The target is a phage tail protein from Parasutterella.

Target sequence: MASVLGCYGPMPFYCSENAIFNYKDLKSSKQIRWAEHSVYQGKTIKEFLGYSPLEVSFSLRFDASRGIAPLIGIPLLEKLLDQHIALPLIVGGVYMGMMAMDKFDVQHKFFGKGGACIVAEVSVSFSEVGNGLFDGLI

Starting minibinder: HEEEEYEEKYEELLDEMMEEEKEEGMDEAPNEMNASHRALAEAMRKGEDASEARRDFQEKFAYYRSRQLEFFERAQEKYEELFS

Folding the sequences together gives this model.
């Protein structure tokens, strides 16, 4: 019995009895951009410039014995990073939007015989591509 | 080094699979799903009947997810074949 909790493009996030691949430490951030101007004899003046793109980050665990093996998942993530495109990000069944992957960081935890990585934790971070705000025809 | 050769073969298979997906229109499917989502949001903002837009988005969302899961399952199968 498998339950897909989300995906980024073709990279799935699962939780099941046979495949444990879980995300954790989900963080999202939305922030206003200000320009700060200094004036003589006065306080700093802030100018509203708009919103920064939505940022989303979380950690993934790859485990060859209990889910997606690092040797299967990490090369796919690398291919997705190298595409330089936005893909749908779905987390917890919720469509988050078109997101570009900004980076991923791999921490290799355990290796099997022959030196192959069998457990890794991967931190991923994404930024929203502004398709729904001022992108294109609007 | 035999393990390095298998890793290179898997990466080549991923490249081939990704190109096949583009040829089958999966490079456009994300944009179509996102456009459908925007249409749903616009109907809701205007207070219009959103039922058709909702069905369209849900259909595209389900199709997209299904195709992505199939891609991953195929990638996993091909990897296992290389090392079996």

All structures and outcomes here come from a prediction model rather than measurement, and real binding may differ.

We begin with E7R, S66R and A75M, which together score above the starting design. On the binder's first helix, E7 only grazes target L71, whereas arginine lies against target P75 and forms a salt bridge with target E78. On the third helix, M75 gains contact with target I72, while position 66 stays out of steady contact. Charge pairing and added hydrophobic burial are both plausible contributors. All three replacements enter the baseline, our best design so far.

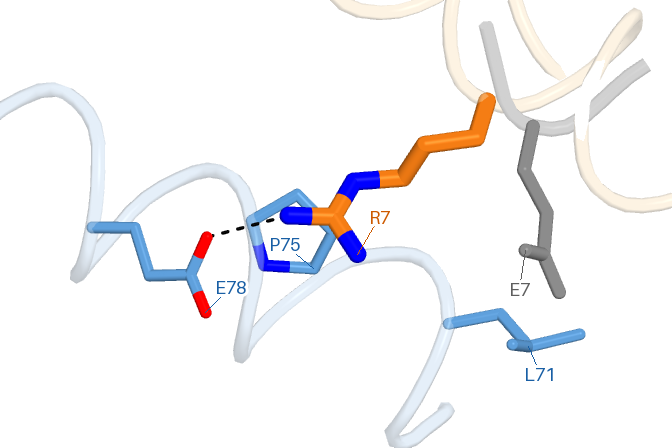
E7R beside target L71, P75 and E78, with the old side chain gray, the new one orange and the target blue. These views use one predicted model apiece and draw its polar contacts as dashes; the discussion ignores those that don't recur across predictions.

Next, F61M with Q68P comes out far behind in the prediction. Binder F61 covers target I90, G93 and Y95, and methionine keeps only I90. Q68 rests on target G9 and P10, while proline meets C7, P10 and P12. Lacking a backbone NH, proline may also strain the third helix.

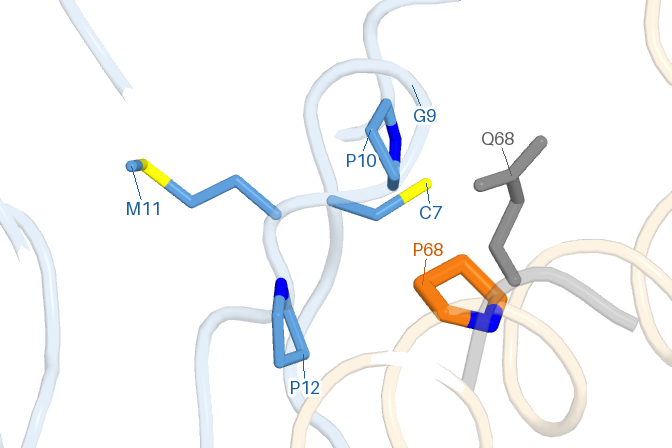
Q68P with target C7, G9, P10 and P12.

E21Y, K22R and R65L are expected to hurt badly. Binder positions 21 and 22 had no steady contacts; now tyrosine reaches target G9 and P10, and arginine brushes target Q83. L65 keeps arginine's contact with target I90 and adds V4 and C7. The binder's second helix, however, gives up contacts with target P88 and M98, so the gains may come at the expense of fit elsewhere.

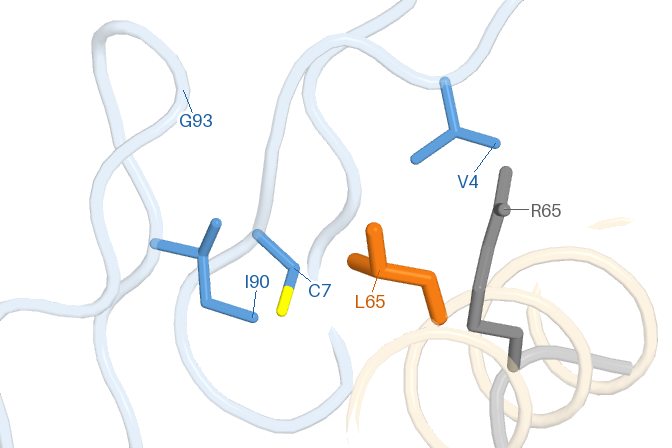
R65L with target V4, C7 and I90.

Y10I, Q68A and F71W score far below the baseline. Binder Y10 sits against target I72 and P75 and hydrogen bonds to the I72 backbone. Isoleucine keeps the packing but cannot make that bond. A68 loses target G9, while W71 adds target L76 to its contact with P10. The lost bond is one possible cause among several.

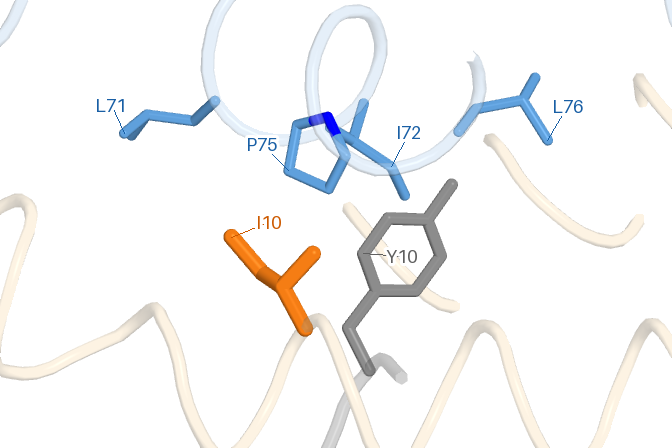
Y10I with target L71, I72, P75 and L76.

With D15E, F61Q and Q68L, the design falls far behind, and the model cannot place it confidently. These replacements alter the binder's salt bridge to target K79, its aromatic cover over target I90 and Y95, and its contact with target G9 and P10. We cannot tell which matters.

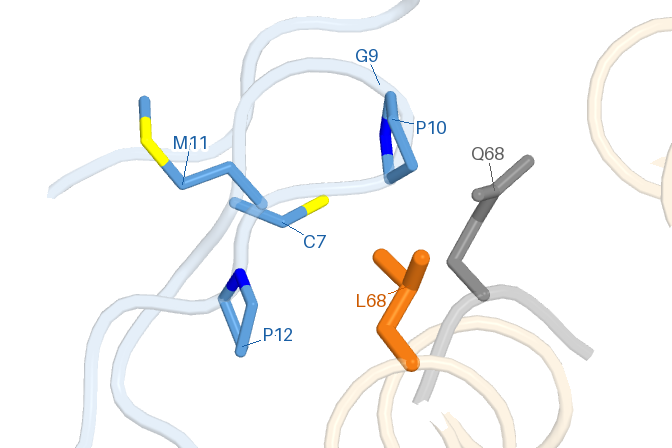
Q68L with target G9, P10 and neighbouring residues.

E11S and Q76L come out ahead in the prediction. Binder E11 sits near target E78, one negative charge beside another. Serine removes that likely repulsion and hydrogen bonds to target K79. At binder position 76, leucine keeps glutamine's contact with target I72, offering a nonpolar partner to a nonpolar residue. Either could explain the gain, and both join the baseline.

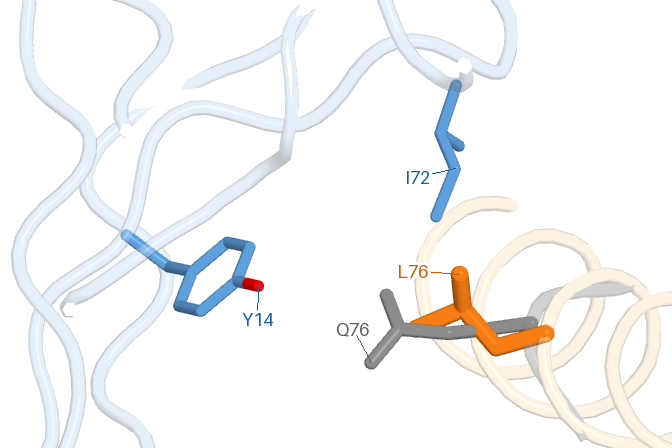
Q76L with target Y14 and I72.

Now E21Y and K22R return as a pair and score far below the new baseline, with no reliable placement on the target. Neither original residue makes a steady contact, so lost contacts do not explain this. We do learn that the pair can hurt without R65L.

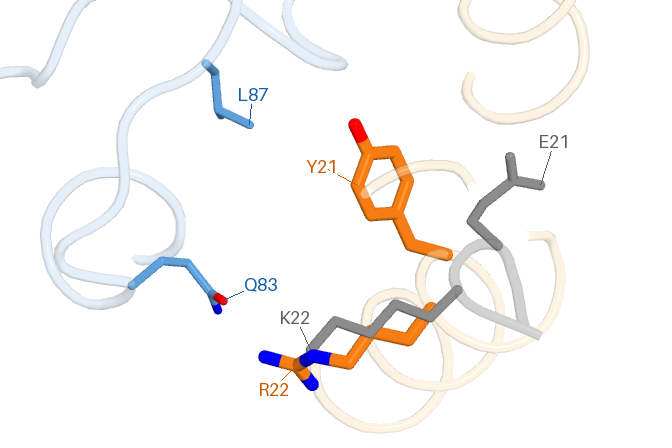
E21Y and K22R, laid onto the earlier pose, near target Q83 and L87.

Y10W with R38Q is expected to hurt considerably. Tryptophan preserves both the bond to the target I72 backbone and the packing on I72 and P75. Binder position 38 goes from skimming target G130 and N131 to bonding with the N131 backbone. But nearby, binder Y6 loses its packing and backbone hydrogen bond with target L71. Perhaps the larger ring unsettles its neighbour.

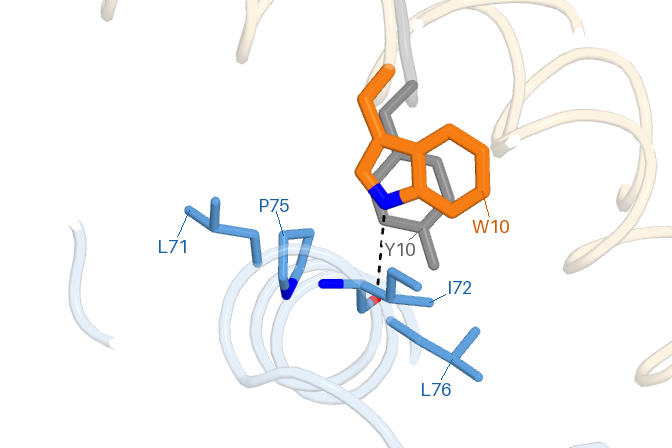
Y10W with target L71, I72, P75 and L76.

Pairing Y10I with N34D leaves the design far behind. On the second helix, aspartate keeps asparagine's hydrogen bond to target Y95 and its packing on Y95 and M98. I10 meets target L71 and P75 but loses I72, and binder Y6 loses its bond to L71. Suspicion therefore falls mainly on position 10.

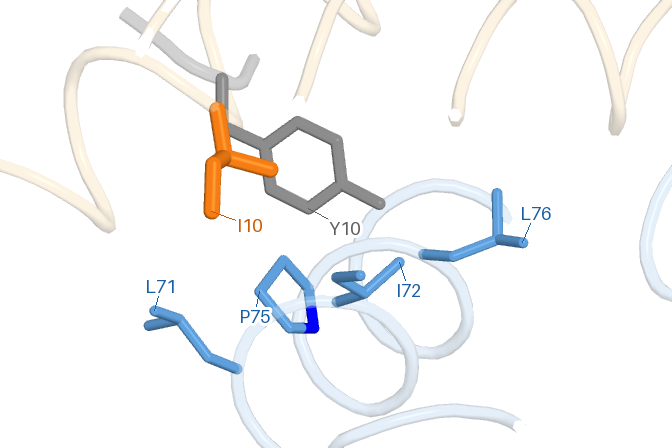
Y10I with target L71, I72, P75 and L76.

Y6F and D15N score below the baseline. Binder F6 still touches target L71, but has no hydroxyl to bond with its backbone. N15 trades the salt bridge with target K79 for a hydrogen bond. Each replacement gives up some polar attraction, which may account for the decline.

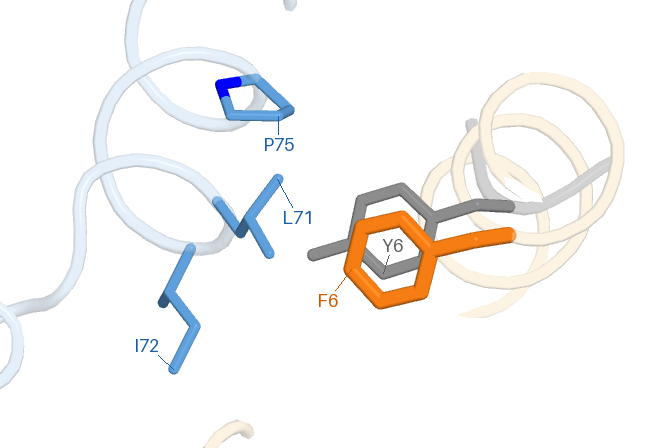
Y6F with target L71, I72 and P75.

E21Y, K22R and R65L, now applied to the current baseline, come out far behind, with no trustworthy pose. Here binder R65 hydrogen bonds to the target V4 backbone, which leucine's side chain cannot do. Since the other two replacements already hurt on their own, this says little about leucine.

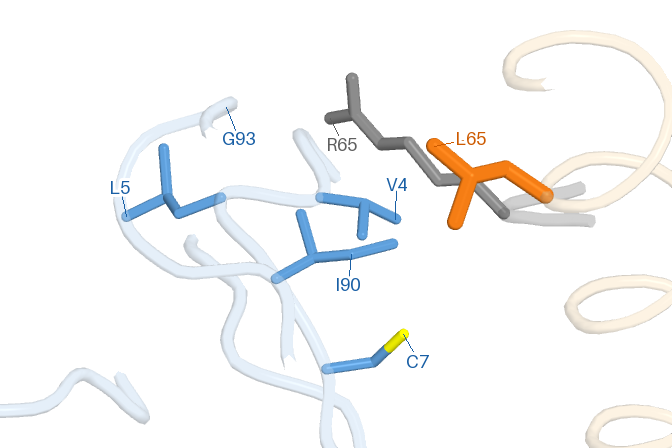
R65L, laid onto the earlier pose, near target V4, C7 and I90.

The step combining F61G and R65E scores about level with the baseline, which we keep. Glycine gives up target Y95 and hardly reaches I90. Glutamate loses the bond to target V4 but lies against V4 and I90. New contacts may compensate: binder Y64 meets target C7, R66 bonds to the target A2 backbone, and L69 meets target P12. Apparently neither F61 nor R65 is indispensable.

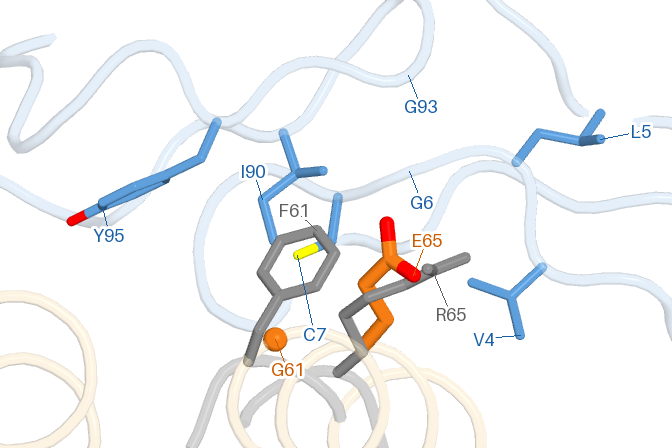
R65E and F61G with target V4, C7, I90 and Y95.

M17L, A39R and R65L are expected to hurt substantially. Binder positions 17 and 39 have no steady target contact before or after. L65 settles against target G6, C7 and I90 without the bond to V4, and binder Y6 loses its bond to target L71. Glutamate also lacked the V4 bond, so that loss alone is an unlikely explanation.

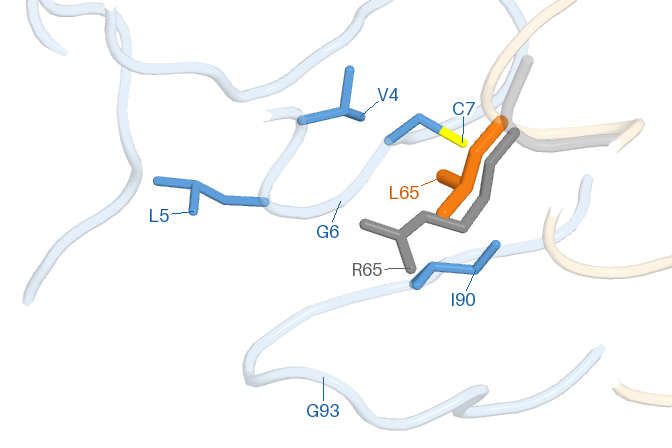
R65L with target V4, G6, C7 and I90.

Y10F, N34Q and F72Q come out far behind in the prediction. Binder F10 keeps its packing but loses the bond to target I72, and Q34 lets go of target Y95, retaining M98. Binder F72 spans a hydrophobic patch of target P12, I68 and L76, of which polar glutamine reaches only P12. All three sites lose something, so the blame cannot be assigned.

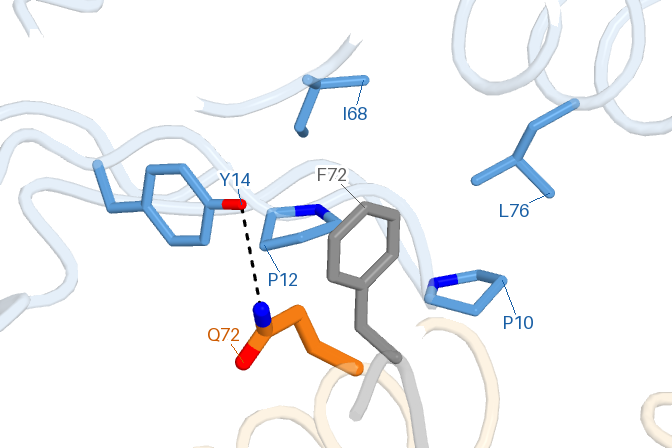
F72Q with target P12, I68 and L76.

M18L, N34D and F61K score roughly even with the baseline and are not carried forward. Binder L18 rests on target K79 as methionine does, and D34 keeps the hydrogen bond to target Y95. K61 loses Y95, but lays its chain on target I90 and bonds to the G93 backbone. That N34D is tolerated here strengthens the case against Y10I in their earlier pairing.

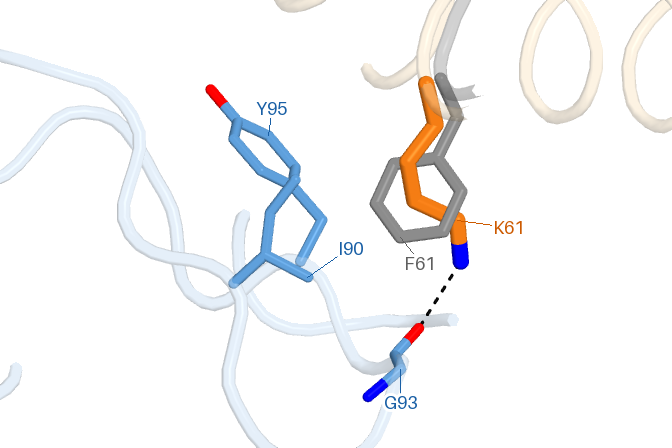
F61K with target I90, G93 and Y95.

For Y6F with F72L, the score drops far below the baseline, and the binder shifts on the target. F6 again lacks the bond to target L71. Binder L72 leaves target I68 and L76 and lies against C7, P10 and P12. The smaller side chain may be unable to span the original patch.

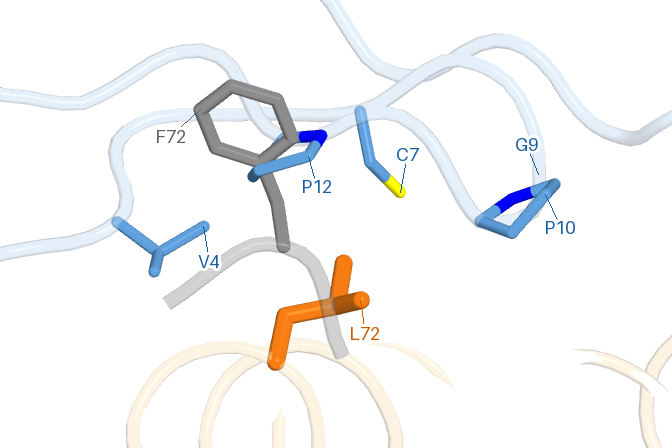
F72L with target C7, P10 and P12, the old binder laid onto the new pose.

E28K, P30W and F72L are expected to hurt severely, and the binder's placement becomes uncertain. Binder E28 has no steady contact, but P30 fits against target P88 and M98, where tryptophan may be too bulky. Losing the F72 ring could contribute too.

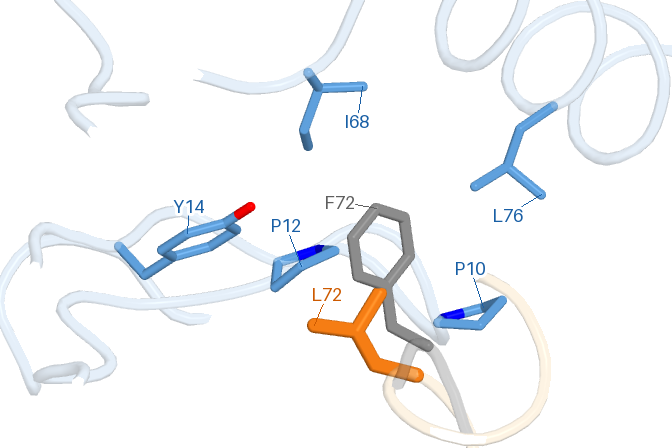
F72L, laid onto the earlier pose, near target P12, I68 and L76.

R7N, Q68K and Y79M come out far behind, in a shifted pose. Binder N7 exchanges the salt bridge with target E78 for a bond to the target L71 backbone. K68 bonds to the target G9 backbone instead of packing on G9 and P10, and M79 loses tyrosine's contact with target I72. Binder Y6 and Y10 both lose their backbone bonds, and the new bonds do not seem to compensate.

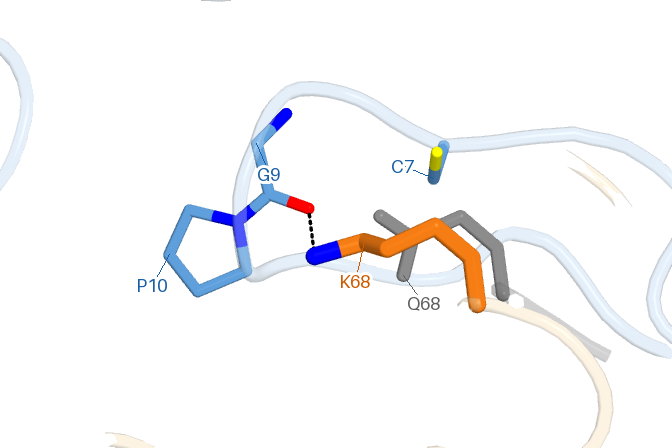
Q68K with target C7, G9 and P10, the old binder laid onto the new pose.

The best design overall carries E7R, E11S, S66R, A75M and Q76L. It scores above the start and has a confidently predicted interface.

Its sequence is: HEEEEYREKYSELLDEMMEEEKEEGMDEAPNEMNASHRALAEAMRKGEDASEARRDFQEKFAYYRRRQLEFFERMLEKYEELFS

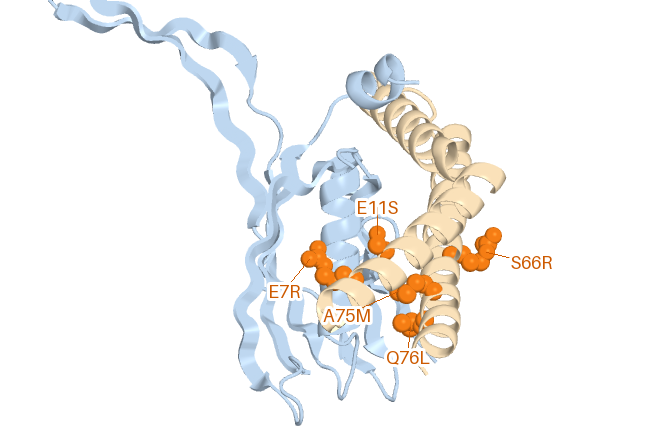
The final complex, with the target pale blue, the binder pale orange and the changed side chains as orange spheres.

So what does this target want? Since every step combines replacements, we must read patterns. Along the target helix running from L71 to K79, the predictions favor tyrosines at binder positions 6 and 10, which both pack and bond to the backbone. They favor matching its charges, with binder R7 facing target E78, D15 facing K79, and a small neutral serine at position 11.

On the binder's third helix, they favor phenylalanine at 72 over target P12, I68 and L76, glutamine at 68 against target G9 and P10, and leucine at 76 and tyrosine at 79 against target I72. On the second helix, binder P30 and M33 cover target P88, while asparagine or aspartate at 34 bonds to target Y95. Binder positions 61 and 65, beside target I90, allow some variety.

The predictions argue against replacing binder Y6, Y10, Q68 or F72, and against the E21Y and K22R pair. R65L and P30W also appear only in designs that score far below the baseline, though their own share of the harm is unknown.